# A nanobody against a Sphingomonadales peptidase M15A domain protein

The target, a peptidase M15A C-terminal domain-containing protein from Sphingomonadales (possibly one domain of it): MQLSENFTLEEMVRSQTAARLGIDNTPSPEVVANLKALCVHVLEPVRAHFNSPVIVSSGYRCPQLNVTIGGSKTSQHCNGEAADFRVLGQHNIVVFKWIWHNLDYDQLIYEFGESGWIHASFSAHRMRNMELTAVRRGGRVQYLPGLAA

The starting nanobody: EVQLLESGGGEVQPGGSLRLSCAASGFTISDYIMSWYRQAPGKQREWVSTIKKTGSTLYAESVKGRFTISRDNAKNTLYLQMSSLRAEDTAVYYCARYSPLSGKRFSVEGVDVWGQGTLVTVKP

Folding the sequences together gives this model.
């Protein structure tokens, strides 16, 4: 099923963990609508600007899947409002800065530097335009305001 | 040459209103994130408000509901409408072109062009 011009439902719900453990990661119609909005307002503009594939590593996570992988109880992935991704051939910091400058979002997170990924969320109900950096300090994840590295 | 020129500062009574203007030259303001900062005597410069390229607006908690950032793209001018002014709003106000690099969100280190500032004094 196409969610937008270049993004499918399959890639936005794909999880090796869910497949391995037999977890049903099928989204509700409301979650599908949220995923469509995320694709249209965030992922498609990113893909168009960089003219390169956007590789989604995590989109929708049902509550069971989210718990299994240690996700936050309030994770926007559980609502189909967030995606973790990279742009092929692009440094994460370049993609992060471009999104910060050019798009609206609820959260935008530079997660664990260039070896990590970009987390972006879009919510019809709350658009904070909030930029964060996730780093590991003392074996714990910290979320710092803005771009830190 | 890239320039930002603020105007509209002055003295005002508590509860009063002022509108600051920032005329930009050498670039198109709608192509950039534009912000207002302020610096009270003896204090560090602090973020006040931002308008994104998209037109979305953001405010520091201390000014929410009292200040409104806007722009007129035809005049290449940024505005800050200030109302319900308080003594703690007394500061030099700076127009800024923001280009996020690193550090704290909307930190002064992310500003690549500063205006010269305009003084706002709210009488005790």
């Amino acid at each position: 099923m196409q969610l937008s011009e270049n993004f499918t439902l399959e890639e936005m719900v794909r999880s090796q963990t869910a497949a391995r453990l037999g977890i049903d990661n099928t989204p509700s119609p409301e979650v599908v609508a949220n995923l469509k909005a995320l694709c249209v307002h965030v992922l498609e503009p990113v893909r168009a600007h960089f003219n390169s594939p956007v590789i989604v590593s995590s989109g929708y996570r049902c509550p069971q899947l989210n718990v299994t992988i240690g996700g936050s109880k309030t994770s926007q992935h559980c609502n189909g409002e967030a995606a973790d991704f990279r742009v092929l051939g692009q440094h994460n910091i370049v993609v992060f800065k471009w999104i910060w400058h050019n798009l609206d979002y609820d959260q935008l997170i530079y997660e664990f530097g260039e070896s990590g990924w970009i987390h972006a969320s879009f919510s019809a109900h709350r658009m904070r335009n909030m930029e964060l950096t996730a780093v590991r300090r003392g074996g714990r994840v910290q979320y710092l305001p803005g771009l830190a590295a | 040459e890239v320039q930002l020129l603020e105007s509209g500062g002055g003295e005002v009574q508590p509860g009063g209103s002022l509108r600051l203007s920032c005329a930009a030259s050498g670039f198109t303001i709608s192509d950039y994130i534009m912000s207002w900062y302020r610096q009270a005597p003896g204090k560090q410069r602090e973020w006040v408000s931002t308008i994104k390229k998209t037109g979305s607006t953001l405010y520091a908690e201390s000014v929410k509901g009292r200040f409104t950032i806007s722009r007129d793209n035809a005049k290449n001018t940024l505005y800050l409408q200030m109302s319900s002014l308080r003594a703690e709003d007394t500061a030099v106000y700076y127009c800024a072109r923001y280009s996020p690099l690193s550090g704290k969100r909307f930190s002064v280190e992310g500003v690549d062009v500063w205006g010269q500032g305009t003084l706002v004094t709210v009488k005790p």

Numbering runs sequentially along each chain, without an antibody scheme. The target site comprises a helix carrying K97, W100, H101 and N102, the following loop from L103 to Y105, and two stretches spanning M127 to E131 and P145 to L147.

The starting binder meets the helix with I33 of CDR1, K53 of CDR2, and Y98 and P100 of CDR3. CDR2 also hydrogen bonds to the L103 loop and N129 of the target, while CDR3 reaches target N129, E131, P145 and L147.

Every structure and binding effect here comes from computational prediction, with no laboratory measurement. Each mutant is built on and compared with the best design so far, called the template.

## CDR2 and CDR1 near target D104 and H101

With S to R at position 56, predicted affinity for the target falls. The serine, in CDR2, hydrogen bonds to target D104, and arginine forms a salt bridge with the same residue. The contacts do not explain the loss, though a charge pair may not repay the cost of ordering a long side chain. The template keeps S56.

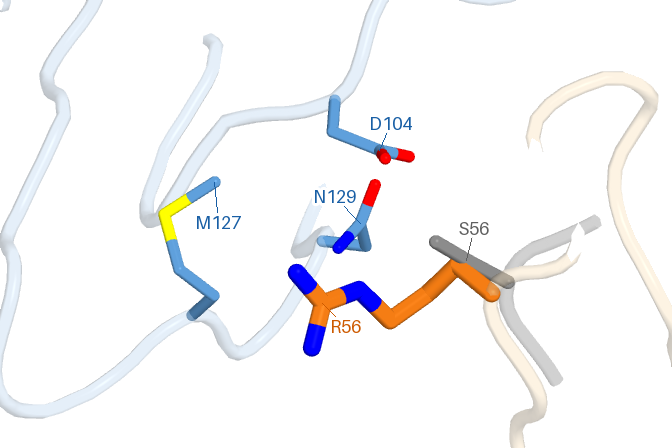
S to R at binder position 56, with the old side chain in gray, the new one in orange, and target D104, M127 and N129 in blue. These views use one predicted model apiece and draw its polar contacts as dashes; a bond that most other predictions lack is treated as absent in the text.

When I to V at position 33 is modeled, the stability of the complex is about the same. Isoleucine rests against target H101, and the smaller valine contacts both W100 and H101. Either branched hydrophobic residue seems to suit these rings, and the template keeps I33.

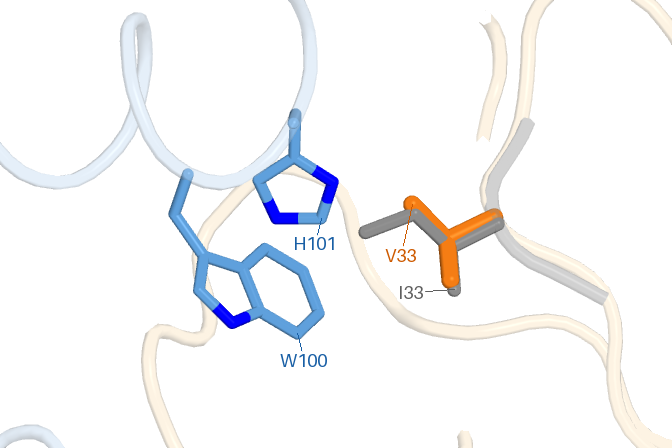
I to V at binder position 33, beside target W100 and H101.

## CDR3 along the helix, CDR2 near target M127

Our model suggests that L to E at position 101 enhances recognition of the target. The leucine, in CDR3, only grazes target K97 and L147, whereas glutamate hydrogen bonds to K97 through its own backbone. Binder Y98 gains packing with target H101, as does binder R105 with target W100, while binder K53 and P100 lose theirs on those rings. A polar residue may be preferable where leucine finds so little to bury against. This mutant becomes the template.

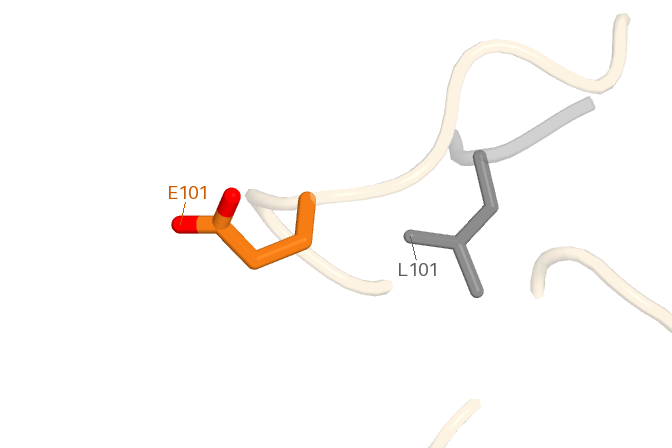
L to E at binder position 101, with the old binder laid onto the new pose and no target residue close enough to draw.

With S to Y at position 56 and E to R at position 101, predicted affinity rises. Tyrosine gives up the serine's bond to target D104, but reaches the backbone of target M127 with a hydrogen bond and lies against N129. Arginine loses the backbone bond to target K97 and only brushes K97, W100 and L147. Binder P100 settles onto target W100 and H101, while binder L58, Y98 and R105 shed some packing. The tyrosine's contacts look useful, but this comparison cannot divide the credit. Both edits enter the template.

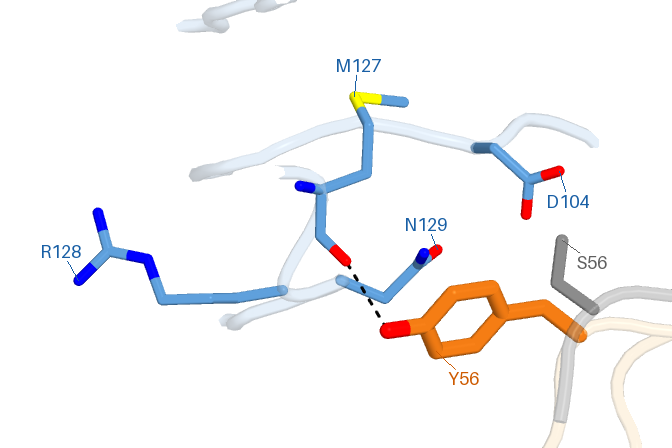
S to Y at binder position 56, near target D104, M127, R128 and N129.

## Between target W100 and P145

When K to N at position 104 is modeled, the complex is essentially unaffected. The lysine, in CDR3, scarcely reaches target P145, and asparagine makes similarly faint contact with P145 and G146. Neither appears to contribute much in this setting, and K104 stays.

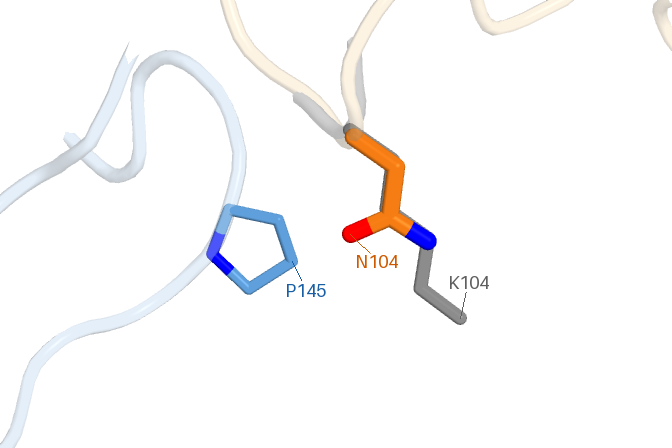
K to N at binder position 104, beside target P145.

Our model suggests that combining I to V at position 33, Y to S at position 56 and P to Y at position 100 greatly hinders recognition. Binder V33 adds contact with target W100, and S56 trades the tyrosine's hold on target M127 and N129 for a bond to D104. Binder Y100 keeps the proline's packing on target W100 and H101, extends to F96 and L147, and hydrogen bonds to H101 and the L147 backbone.

A more extensive set of contacts can therefore accompany a much poorer prediction. Losing proline's restraint on the loop or losing Y56 could be responsible, but neither is isolated. The template is unchanged.

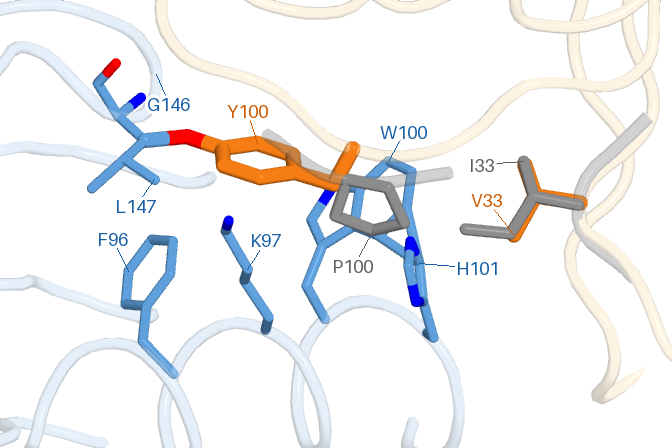
P to Y at binder position 100 and I to V at position 33, with target F96, K97, W100, H101, G146 and L147.

With R to E at position 101 alone, predicted affinity falls. Glutamate recovers the backbone bond to target K97, where arginine has only glancing contacts, and binder Y56 and L58 gain packing on target D104 and N129, respectively. However, binder P100 no longer packs against target W100 and H101. Arginine is preferred in this background despite the nearby lysine, so charge matching alone is a poor guide. R101 stays.

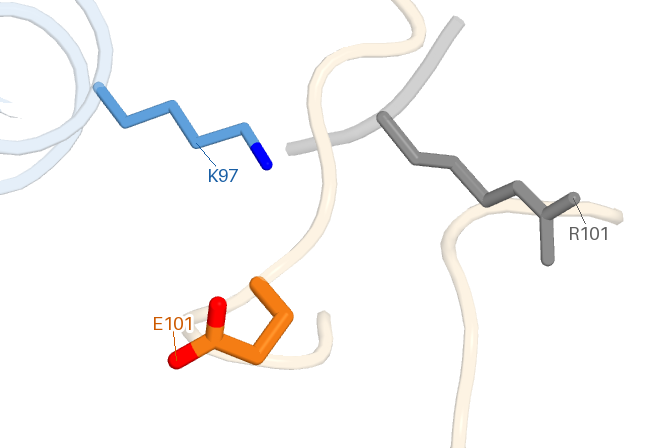
R to E at binder position 101 near target K97, with the old binder laid onto the new pose.

When P to Y at position 100, R to E at position 101 and K to N at position 104 are modeled together, the complex is destabilized. Binder Y100 contacts target H101 but lacks the proline's packing on W100. Binder E101 only skims target K97 and L147, while N104 comes to rest on target P145. Added packing from binder K53, Y56 and L58 does not compensate. Tyrosine at position 100 again accompanies a loss, but the glutamate is already unfavorable alone, so the cause is uncertain. None of the edits is kept.

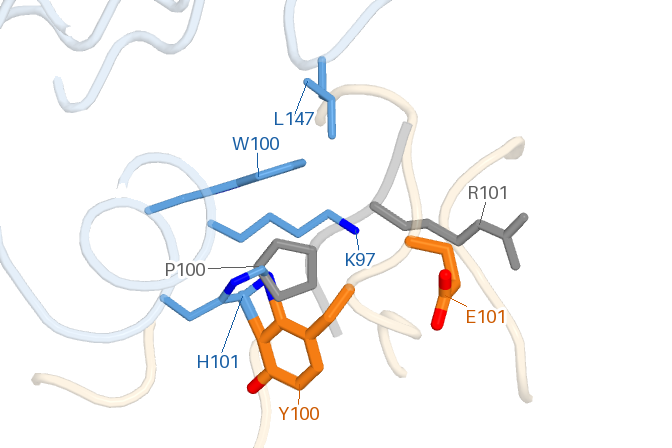
P to Y at binder position 100 and R to E at position 101, with target K97, W100, H101 and L147.

Our model suggests that S to D at position 102 has little effect on recognition. This CDR3 serine sits at the fringe of target I93, L147 and A149. Aspartate adds a faint contact with target K97 but no salt bridge, which may be why its charge brings nothing. The template keeps S102.

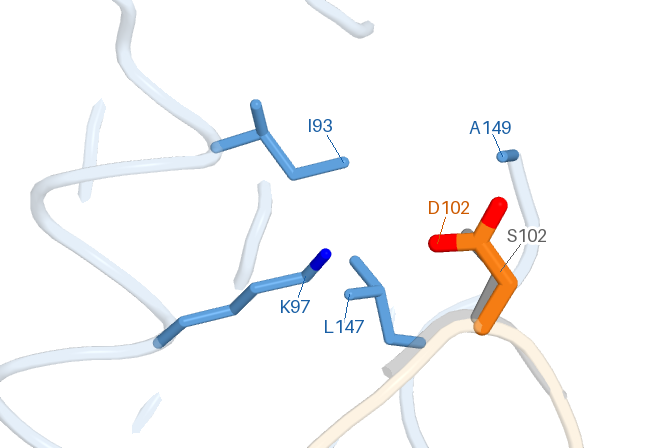
S to D at binder position 102, near target I93, K97, L147 and A149.

## CDR2 between target L103 and N129

With T to S at position 54, Y to N at position 56 and F to G at position 106, predicted affinity falls sharply. In the template, T54 packs against target L103 and D104 and hydrogen bonds to D104, Y56 engages target M127 and N129, and F106 lightly touches target W100. The mutant cannot be placed reliably, so its contacts are unknown. Each edit removes bulk, and glycine may also loosen CDR3, but their effects cannot be separated. All are dropped.

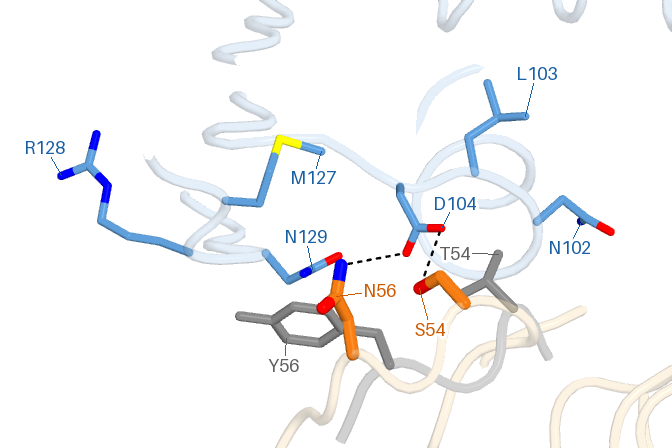
Y to N at binder position 56 and T to S at position 54, with target N102, L103, D104, M127, R128 and N129.

When K to I at position 52 is modeled, the complex is severely destabilized. Binder K52 hydrogen bonds to the backbones of target W100 and L103 and to Y105 and N129, also packing against N129. With isoleucine, no dependable binding arrangement emerges. Being shorter and lacking an amino group, it presumably cannot replace a network that ties together separate parts of the site. K52 stays.

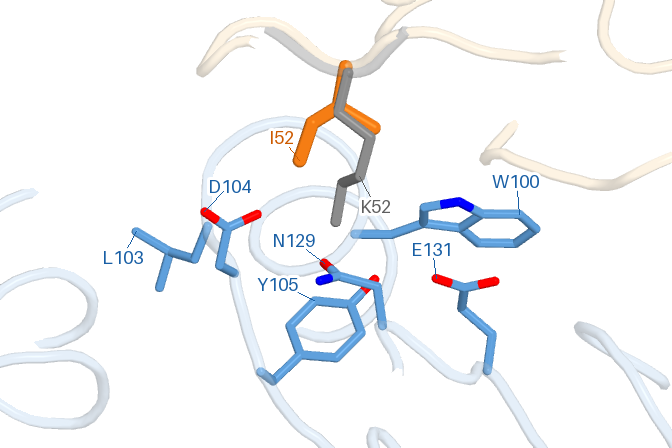
K to I at binder position 52, with the mutant laid onto the earlier design's pose among target W100, L103, D104, Y105, N129 and E131.

## The helix and the target's P145 to L147 stretch

Our model suggests that combining I to V at position 33, R to E at position 101 and K to N at position 104 enhances recognition. Binder V33 spans target W100 and H101, where isoleucine meets only H101. Marginal contacts become specific ones: binder E101 forms a salt bridge with target K97, and binder N104 hydrogen bonds to the backbone of target P145 and packs against G146. Binder K53, Y56 and L58 gain packing, while P100 loses its packing on the helix.

Tried singly, these edits are neutral or unfavorable, although valine was tested on an earlier template. Together they may let the loops settle differently. All three enter the template.

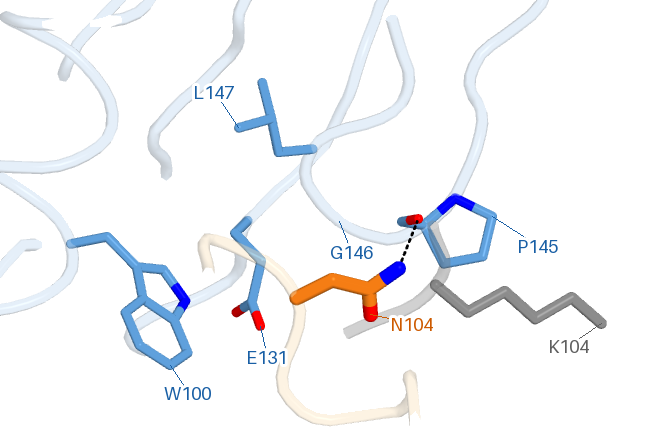
K to N at binder position 104, with the old binder laid onto the new pose near target W100, E131, P145, G146 and L147.

With K to S at position 53 and N to L at position 104, predicted affinity drops steeply. Binder K53 lies against target H101 and hydrogen bonds to N102, whereas serine bonds only to the H101 backbone. Leucine's side chain cannot replace the asparagine's bond to target P145 and merely grazes W100 and L147. Binder K52 and L58 also lose packing on target N129, and binder S99 loses its backbone bond to target H101. Either edit could drive these losses, and neither is kept.

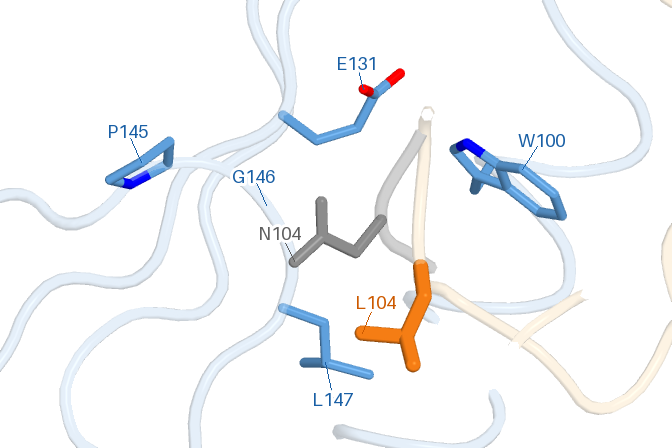
N to L at binder position 104, near target W100, E131, P145, G146 and L147.

When K to Y at position 53 and Y to I at position 98 are modeled, the complex is greatly destabilized. The edits replace the lysine that engages target H101 and N102 and the aromatic ring that rests on target W100. The mutant's placement is too uncertain to read contacts from. Crowding at position 53 and lost ring packing at position 98 are both plausible causes. The template stands.

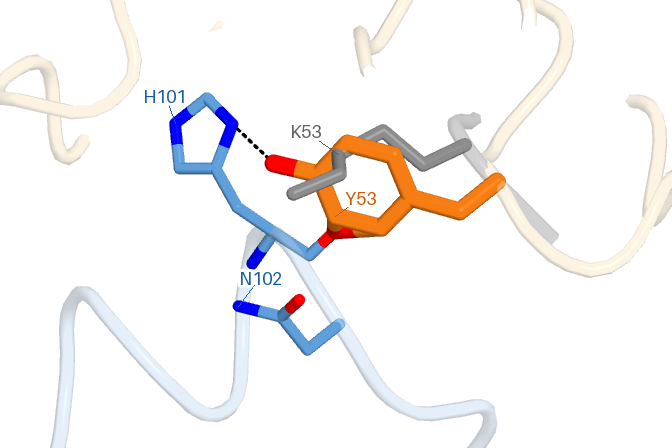
K to Y at binder position 53, beside target H101 and N102.

Our model suggests that E to D at position 101 with N to Y at position 104 strongly hinders recognition. Aspartate keeps the charge but has only a backbone hydrogen bond to target K97, perhaps being too short for the salt bridge. Tyrosine leans on target L147 in place of the asparagine's contacts with P145 and G146. Binder R105 gains packing on target W100 as binder S102 loses it, and binder K52 and L58 again lose packing on target N129. Neither edit is isolated, and both are dropped.

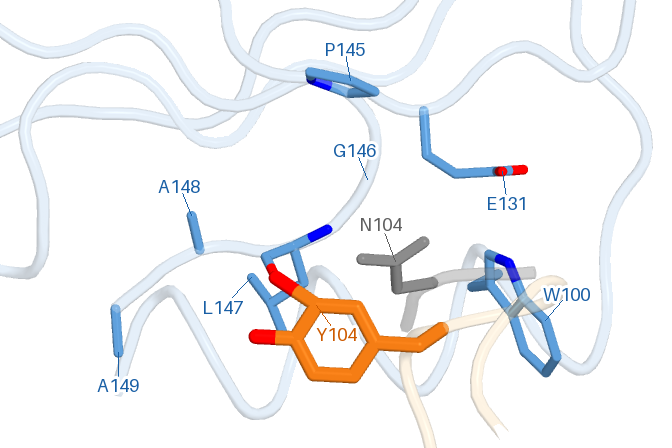
N to Y at binder position 104, near target W100, E131 and P145 through A149.

## The whole interface

The best design carries I to V at position 33, S to Y at position 56, L to E at position 101 and K to N at position 104. It is predicted to bind far better than the starting nanobody, with a confidently modeled interface.

Its sequence: EVQLLESGGGEVQPGGSLRLSCAASGFTISDYVMSWYRQAPGKQREWVSTIKKTGYTLYAESVKGRFTISRDNAKNTLYLQMSSLRAEDTAVYYCARYSPESGNRFSVEGVDVWGQGTLVTVKP

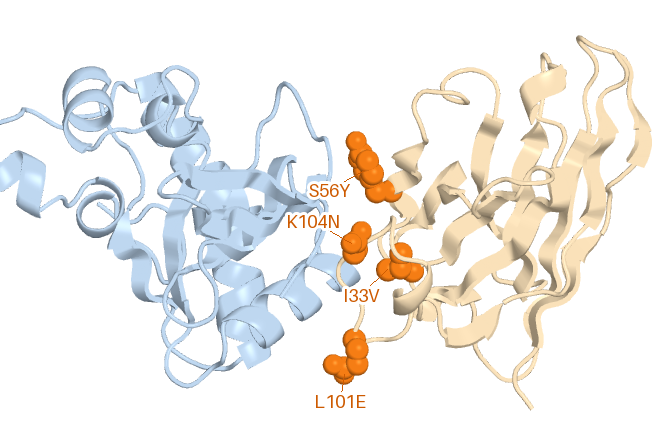
The final complex, with the target in pale blue, the binder in pale orange, and side chains that differ from the start as orange spheres.

The predictions favor a hydrogen-bonding CDR2, with the clearest evidence for lysine at position 52, which links target W100, L103, Y105 and N129. Around it, the favored binder has a long K53 reaching target N102, a small polar T54 at target D104, an aromatic Y56 bonding to the backbone of target M127, and a hydrophobic L58 against target N129.

On the helix, they favor a small branched residue at binder position 33 and the ring of Y98 against target W100. Binder E101, paired with target K97, and N104, bonded to the backbone of target P145, are favored in combination with V33. Binder G103 pairs backbones with target L147, and R105 forms a salt bridge with target E131, though neither is tested by an edit.

The predictions disfavor isoleucine at binder position 52 and arginine at 56. From combined edits only, they also caution against shrinking positions 54, 56 and 106 together, replacing K53 or Y98, putting tyrosine at 100, shortening E101 to aspartate, and placing a bulky leucine or tyrosine at 104.